The target was the RCK C-terminal domain of the putative transport protein YidE from Escherichia coli O8: DTSLSTKGTDLRVERVVVTNENVLGKRIRDLHFKERYDVVISRLNRAGVELVASGDISLQFGDILNLVGRPSAIDAVANVLGN

The starting binder was a 126-residue nanobody: EVQLLESGGGEVQPGGSLRLSCAASGFTISSYDMSWYRQAPGKQREWVSTINTDGGTLYAESVKGRFTISRDNAKNTLYLQMSSLRAEDTAVYYCAAMRYYRASGRIGNYPPPTYWGQGTLVTVKP

Folding the sequences together gives this model.
């Protein structure tokens, strides 16, 4: 059901909170979410402030990320971010 | 009405110690991930430490070995024991409570996941 191109397909936006010890302090670019899962971080909120979700930002506990991607891919990334 | 009230801040010499307290009302702290954050002048607020609902503790690398988070469920109070304080620890320290710190970390249409206190100032003299 997902054999079609991503154009006009089932993309979702989901909010996920960073809680997994294993990703704390790592830069967004070093997690390779786009390459591995075809998931993009469209927004990052830290302590109530919207930040540009650049690859240079290191994740902190409590960061809220808006993830864009296919539902199953978002599920995989959510498991990496949350524990 | 949820309230978080920090106390225990003050001035201290390098190498000194302080204990911060955060008295909570309107909710039971053991049901939330409870955290300390701090904000130095001109800087973005940053995470310091968390104690999970199951009692597990996490620390930012910059404070590991020097700070200890704890809670007293009977007093509904969160603590941060700070030792070996340095000038870079100077900041306003905030208590925060957050839900939805489950394996997936998903946030729905529920209330905001984070409640904040007013902060308590810690100054470590140069």
């Amino acid at each position: 059901d997902t054999s079609l191109s991503t154009k006009g397909t089932d993309l979702r936006v989901e909010r996920v909170v960073v809680t997994n010890e294993n990703v704390l302090g790592k830069r967004i670019r070093d997690l390779h979410f786009k390459e591995r899962y075809d998931v993009v971080i469209s927004r990052l909120n830290r302590a109530g402030v919207e930040l540009v979700a650049s690859g240079d930002i290191s994740l902190q506990f409590g960061d809220i990320l808006n993830l864009v991607g296919r539902p199953s891919a978002i599920d995989a990334v959510a498991n990496v971010l949350g524990n | 009405e949820v309230q978080l009230l920090e106390s225990g801040g003050g001035e201290v010499q390098p190498g000194g110690s302080l204990r911060l307290s955060c008295a909570a009302s309107g909710f039971t702290i053991s049901s939330y991930d409870m955290s300390w954050y701090r904000q130095a002048p001109g800087k973005q607020r940053e995470w310091v430490s968390t104690i999970n609902t199951d009692g597990g503790t996490l620390y930012a690398e910059s404070v590991k070995g020097r700070f200890t988070i704890s809670r007293d469920n009977a007093k509904n109070t969160l603590y941060l024991q700070m030792s070996s304080l340095r000038a870079e620890d100077t900041a306003v320290y905030y208590c925060a409570a957050m839900r939805y710190y489950r394996a997936s970390g998903r946030i729905g249409n529920y209330p905001p996941p984070t409640y904040w206190g007013q902060g308590t100032l810690v100054t470590v003299k140069p």

The site ran from the target's strand at Glu14 to Val17, flanked by helical Asp75 and Ala78, across to the loop bearing Phe61. Binder Tyr37, Trp47, Thr50 and Leu58 gathered around that phenylalanine, while the CDR3 loop paired with the strand backbone. Numbering is sequential along each chain, not by an antibody scheme. All structures and binding effects described here were computed rather than measured.

The first variant was R102Q/A103T/S104W/R106N, all in CDR3. Binder Arg102, Ala103 and Ser104 had only grazed the target around Gly82, whereas Arg106 formed salt bridges with target Glu14 and Asp75. The variant underperformed the start in silico by a wide margin, and no reliable complex emerged. Removing positive charge beside an acidic patch was a plausible cause, though no swap was tested alone.

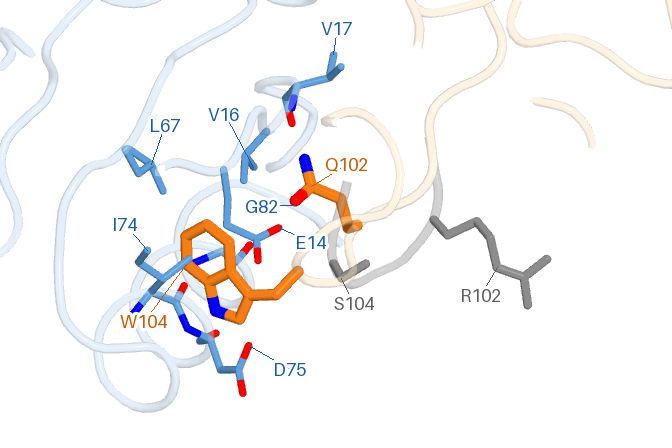
S104W and R102Q near target Glu14, Asp75 and Ala78, with old side chains gray, new ones orange and target residues blue. Here and below, any dashes link polar atoms that lie close in one sampled model; some don't hold up in repeat predictions, and the text doesn't count them.

T50G/R102N/S104F/R106H changed both arginines and Ser104 again, along with binder Thr50, which lay against target Phe61. This was computed to be strongly unfavorable. The binder could not be placed with confidence. Histidine, shorter and mostly neutral, was probably a poor substitute for arginine, and glycine left no side chain to meet the target's ring.

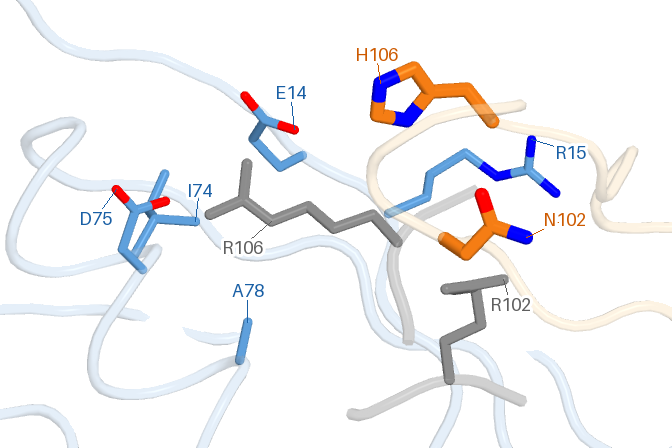
R106H and R102N near target Glu14, Arg15 and Asp75.

T114F replaced a CDR3 threonine that had no steady contact with the target. It outperformed the start in silico and was carried forward. The new ring packed against target Gly62. Because glycine leaves its backbone exposed, a flat aromatic side chain may have covered surface that threonine could not reach.

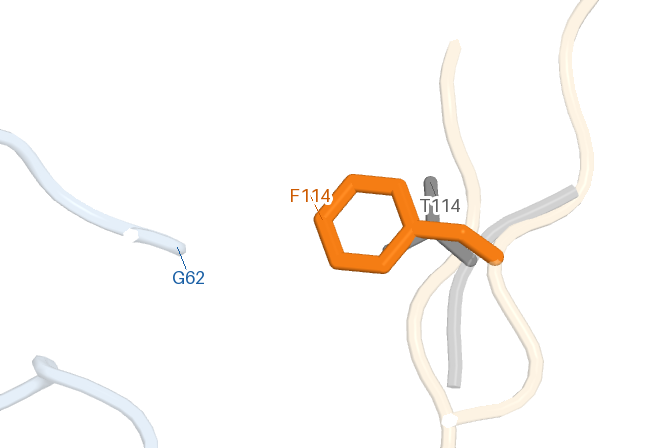
T114F beside target Gly62.

P111D put an acid in place of a CDR3 proline that brushed target Arg15. The swap was computed to be roughly neutral against the best design so far and was not kept. Binder Asp111 found no lasting partner, so a nearby opposite charge was evidently not enough to make a salt bridge.

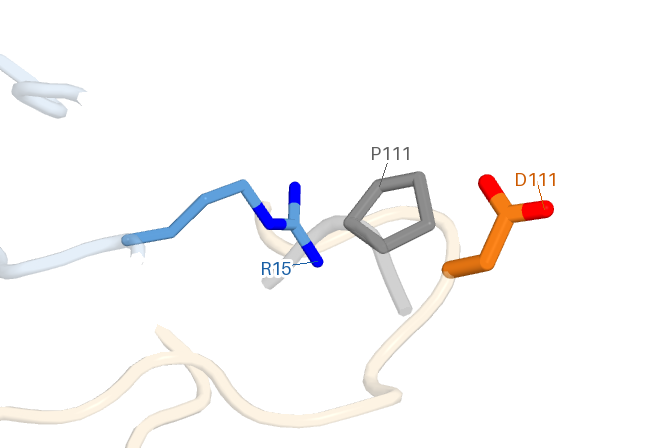
P111D with target Arg15.

In S35A/T50V/G105L/I107V, binder Ser35 had skimmed target Phe61 and Thr50 had rested on it. Binder Gly105 and Ile107 had paired with the backbone of target Val17 and Arg15, respectively. The result was a large underperformance in silico. The binder shifted: Leu105 paired with target Val13, Val107 lost contact, and Arg106 gave up its salt bridges, although Arg102 reached target Glu14. The loop seemed to have slipped into a less suitable alignment along the strand.

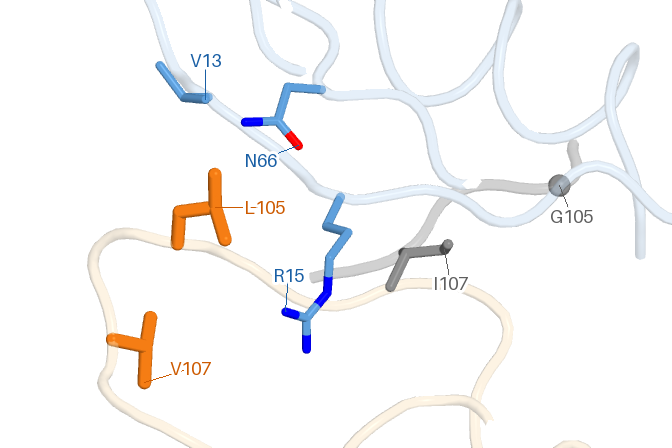
G105L and I107V with target Val13, Arg15 and Asn66.

T50I/Y100M/I107E altered binder Thr50 on target Phe61, binder Tyr100 on target Val17, and binder Ile107 on target Arg15, Val17 and Ile64. It was computed to be far less favorable than the best design so far and gave no trustworthy pose. Placing a carboxylate against valine and isoleucine was probably costly, but the other swaps could have contributed.

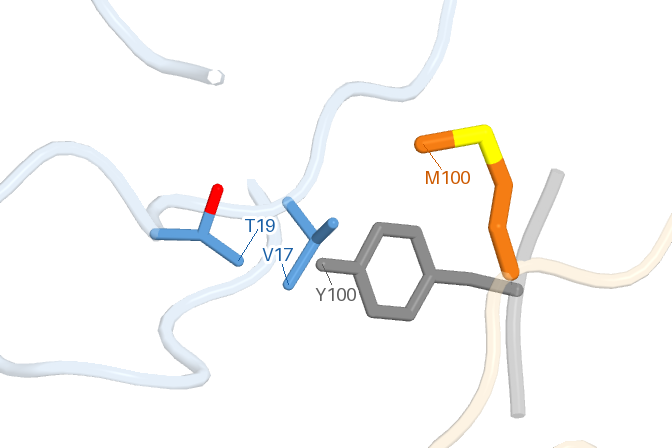
Y100M near target Val17 and Thr19.

S35D/S104F/Y110N involved only light contacts: binder Ser35 with target Phe61, Ser104 with target Val16 and Ala78, and Tyr110 with target Arg15. In silico it underperformed severely, leaving the binding geometry unresolved. The old contacts did not explain so large a loss, though the serine positions may have had little tolerance for charge or bulk.

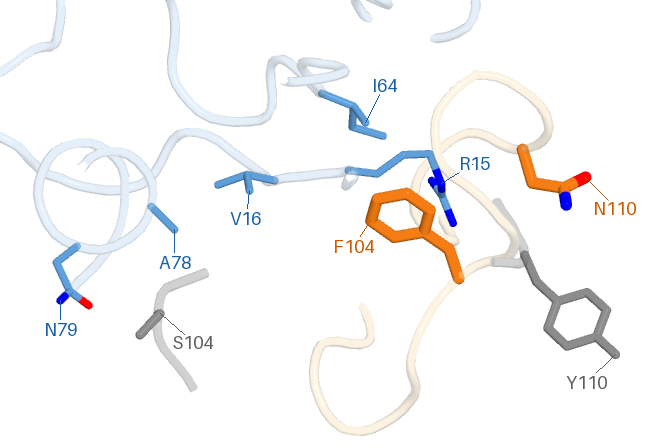
S104F and Y110N near target Arg15, Val16 and Ala78.

D33Y/G56K/G108P spanned all three CDRs. Binder Asp33 had lain against target Phe61, Gly56 had no steady partner, and the Gly108 backbone hydrogen-bonded to target Arg15. The combination was computed to be favorable and became the best design so far. Binder Tyr33 packed against target Thr19 and Phe61, Lys56 formed a salt bridge with target Glu21, and Pro108 kept the backbone bond, while Tyr100 left target Val17. An aromatic neighbor for the phenylalanine, the new charge pair and a stiffer loop could each have helped.

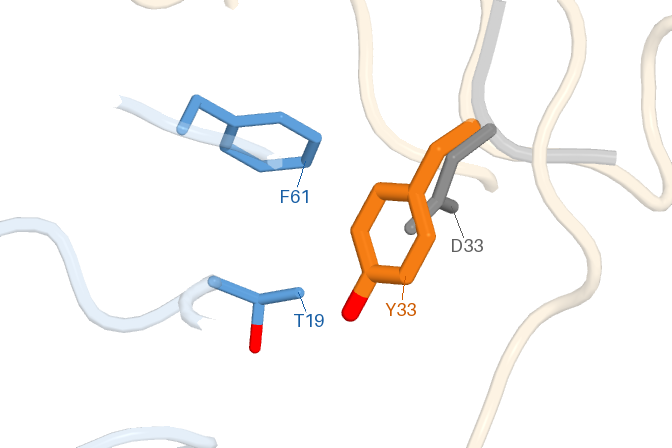
D33Y with target Thr19 and Phe61.

Y33N/M98D/A103S/F114L revisited binder Tyr33, on target Thr19 and Phe61, and Phe114, on target Gly62. It also changed Met98, which lay across target Val17 and Phe61, and Ala103, which grazed target Asn83. The variant underperformed heavily in silico. No dependable complex was modelled, possibly because polar and charged groups now faced the hydrophobic center of the site.

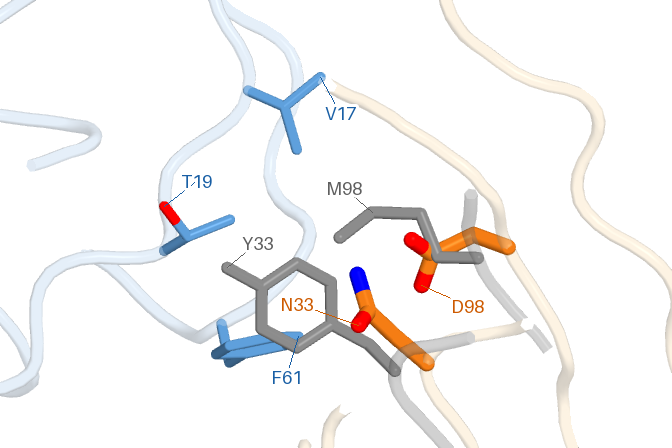
M98D and Y33N near target Val17, Thr19 and Phe61.

Next came T50K/L58F/A103D/I107L. Binder Thr50 and Leu58 had shared target Phe61, with Leu58 also on target Glu21; Ala103 was peripheral, and Ile107 held the target strand. The computed effect was strongly unfavorable. In a shifted pose, binder Lys50 bridged to target Glu21 and Asp103 to target Arg15. However, Leu107 came off the strand, Phe58 missed target Phe61, and binder Lys56 and Arg106 lost target Glu21 and Asp75, respectively. The new salt bridges apparently did not repay what they displaced.

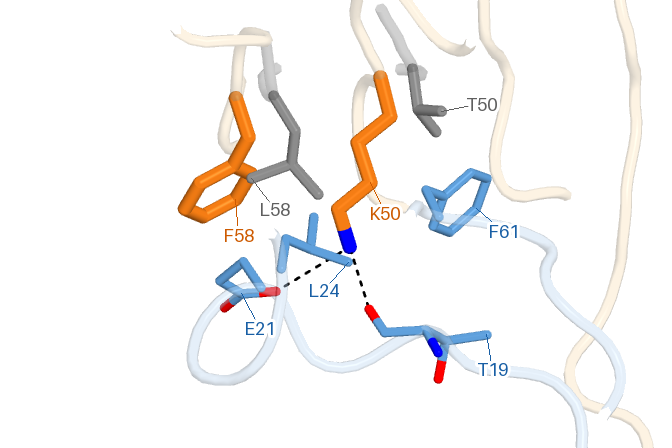
T50K and L58F with target Thr19, Glu21, Leu24 and Phe61.

S35F/S104W/P108Q exchanged binder Ser35 at the edge of target Phe61, Ser104 against target Ala78, and Pro108, whose backbone bonded to target Arg15. It underperformed the best design so far in silico by a long way. Binder Phe35 reached target Phe61 and Gly62, and Trp104 met target Arg12 and Pro71, but the binder moved and its residues 107 and 108 lost their bonds to target Arg15. The large rings may have fitted only by displacing the loop.

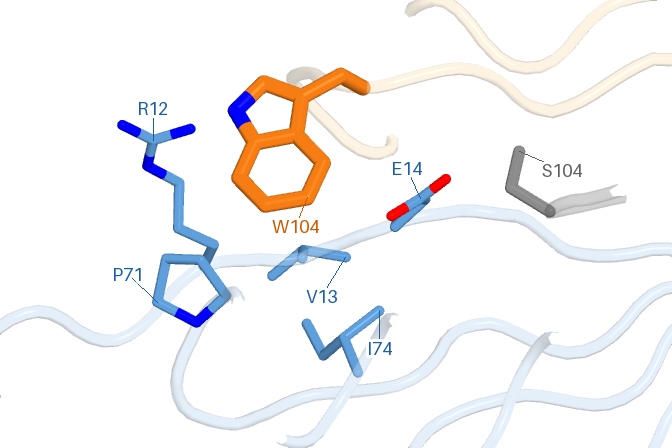
S104W with target Arg12, Glu14 and Pro71.

Y101F/P108S/N109S/F114T stayed within CDR3, where Tyr101 had brushed target Val17, Pro108 and Asn109 had hydrogen-bonded to target Arg15, and Phe114 had covered target Gly62. It performed about level in silico and was set aside. Those hydrogen bonds and the Gly62 contact disappeared, as did binder Ile107's hold on target Arg15. New packing, of binder Phe101 on target Val17 and Pro111 on target Arg15, may have compensated.

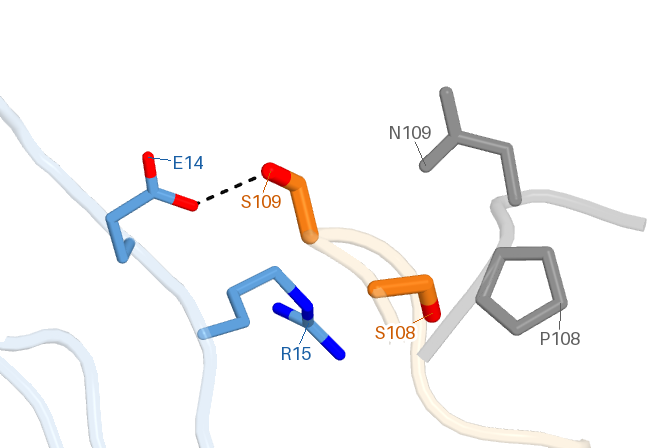
N109S and P108S near target Glu14 and Arg15.

G105N/I107V/N109S/P113L changed binder Gly105, paired with target Val17, along with Ile107 and Asn109, both bonded to target Arg15, and Pro113, which skimmed target Ile64. This variant outperformed the best design so far in silico, and all four swaps were kept. None of the new residues made more than a glancing contact. Instead the pose changed, and binder Tyr100 packed against target Val16 and Val17 and hydrogen-bonded to the latter's backbone. The benefit was probably indirect, through a rearranged CDR3. I107V had also appeared in a much poorer variant, so it could not be judged apart from its companions.

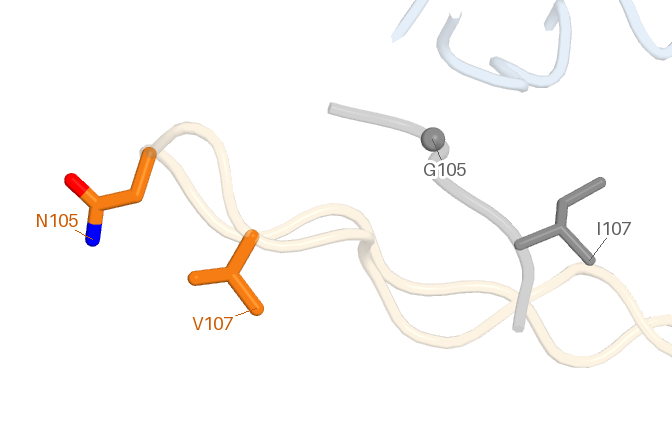
I107V and G105N, with no target residue near enough to be drawn.

T50M/K56D/P112R replaced binder Thr50 on target Phe61, Lys56 opposite target Glu21, and Pro112, which now rested on target Arg15, Val17 and Ile64. It was computed to be unfavorable. Binder Met50 still met the phenylalanine, but Asp56 and Arg112 had no stable contacts, and Tyr100 lost its bond to the strand as the pose moved. Charge repulsion from target Glu21 and Arg15, together with lost proline packing, offered a likely explanation.

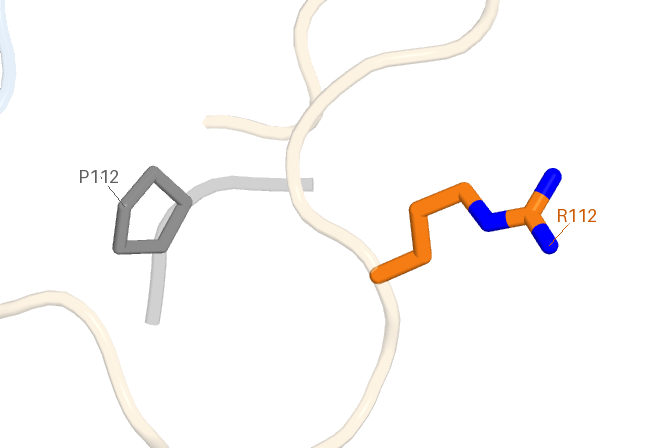
P112R, with no target residue within drawing distance.

In Y33T/N52Y/L58Q/N105P, binder Tyr33 and Leu58 had packed against target Phe61, Asn52 had grazed it, and Asn105 had just reached target Asp75. A large underperformance in silico followed. Binder Tyr52 and Gln58 hydrogen-bonded to target Thr19 and Glu21, respectively, and Pro105 and Val107 paired with the strand in a shifted pose. These gains seemed not to offset the packing lost by binder position 58 on target Phe61, Met98 on target Val17 and Tyr100 on target Val16.

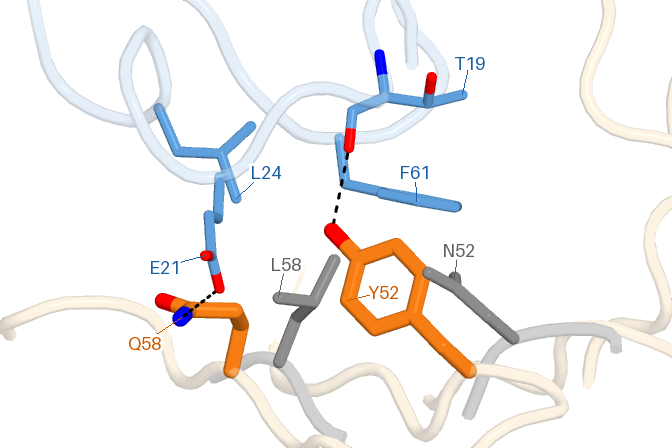
L58Q and N52Y with target Thr19, Glu21, Leu24 and Phe61.

Y33P alone removed the CDR1 tyrosine that lay against target Phe61. The computed outcome was essentially unchanged, and tyrosine was retained. Binder Pro33 hardly reached the ring, and the pose shifted so that Asn105 replaced Tyr100 in bonding to the backbone of target Val17. That alternative arrangement may have made up for the loss, suggesting that an aromatic residue at binder position 33 was not essential.

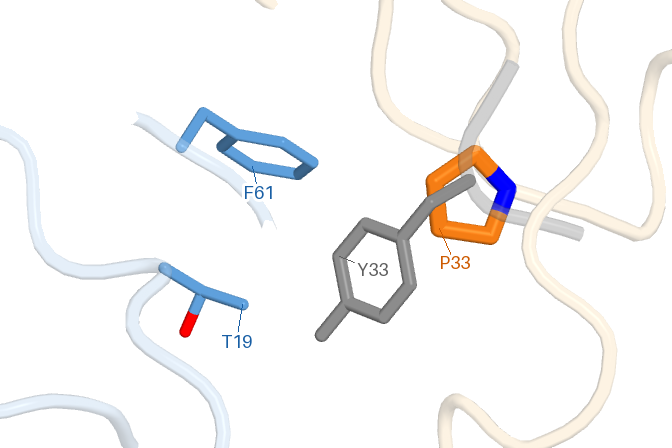
Y33P near target Thr19 and Phe61.

K56H exchanged the CDR2 lysine that formed a salt bridge with target Glu21. In silico it roughly matched the best design so far and was not adopted. Binder His56 hydrogen-bonded to the same glutamate, so a hydrogen-bond donor appeared to serve about as well as a full positive charge.

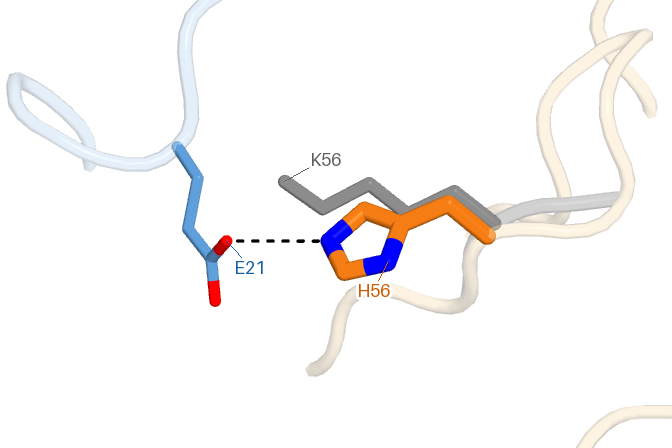
K56H with target Glu21.

The overall best design combined D33Y/G56K/G105N/I107V/G108P/N109S/P113L/T114F. It had a confidently predicted interface and far outperformed the start in silico: EVQLLESGGGEVQPGGSLRLSCAASGFTISSYYMSWYRQAPGKQREWVSTINTDGKTLYAESVKGRFTISRDNAKNTLYLQMSSLRAEDTAVYYCAAMRYYRASNRVPSYPPLFYWGQGTLVTVKP

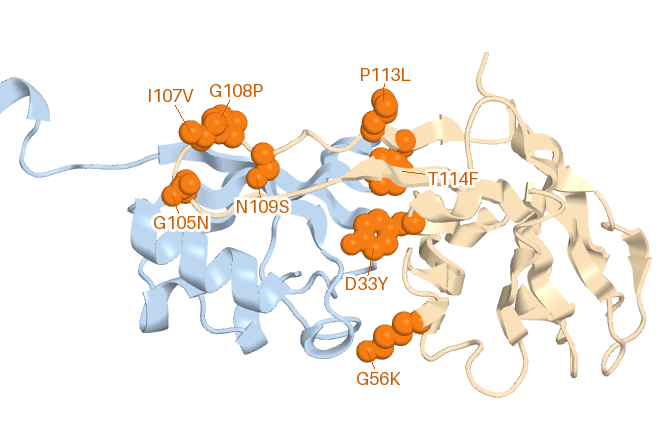
The final complex, with the target pale blue, the binder pale orange and side chains that differ from the start as orange spheres.

The predictions favored a largely hydrophobic cradle for target Phe61, built from binder Tyr33, Trp47, Thr50, Leu58 and Met98, with Tyr37 bonding to its backbone. Framework Arg45 and Trp116 extended the interface to target Ala47. An aromatic ring at binder position 114, over target Gly62 and Ile64, was the only gain traced to a single swap, although one variant lost it without net cost. The target strand suited nonpolar packing plus a backbone hydrogen bond, finally supplied by binder Tyr100 and Pro112. At the acidic edges, the predictions favored lysine or histidine at binder position 56 for target Glu21, and a CDR3 arginine for target Glu14 and Asp75: Arg106 at the start, Arg102 in the final design.

The predictions disfavored variants that removed both arginines, put large rings at binder position 104, or placed acids at binder positions 35, 56, 98 or 107. Every variant that replaced binder Thr50 or Leu58 also underperformed. These warnings all came from combined swaps, so none was proven for a single position. New contacts often came at the expense of existing ones, and the favored designs added theirs while keeping the cradle around target Phe61 intact.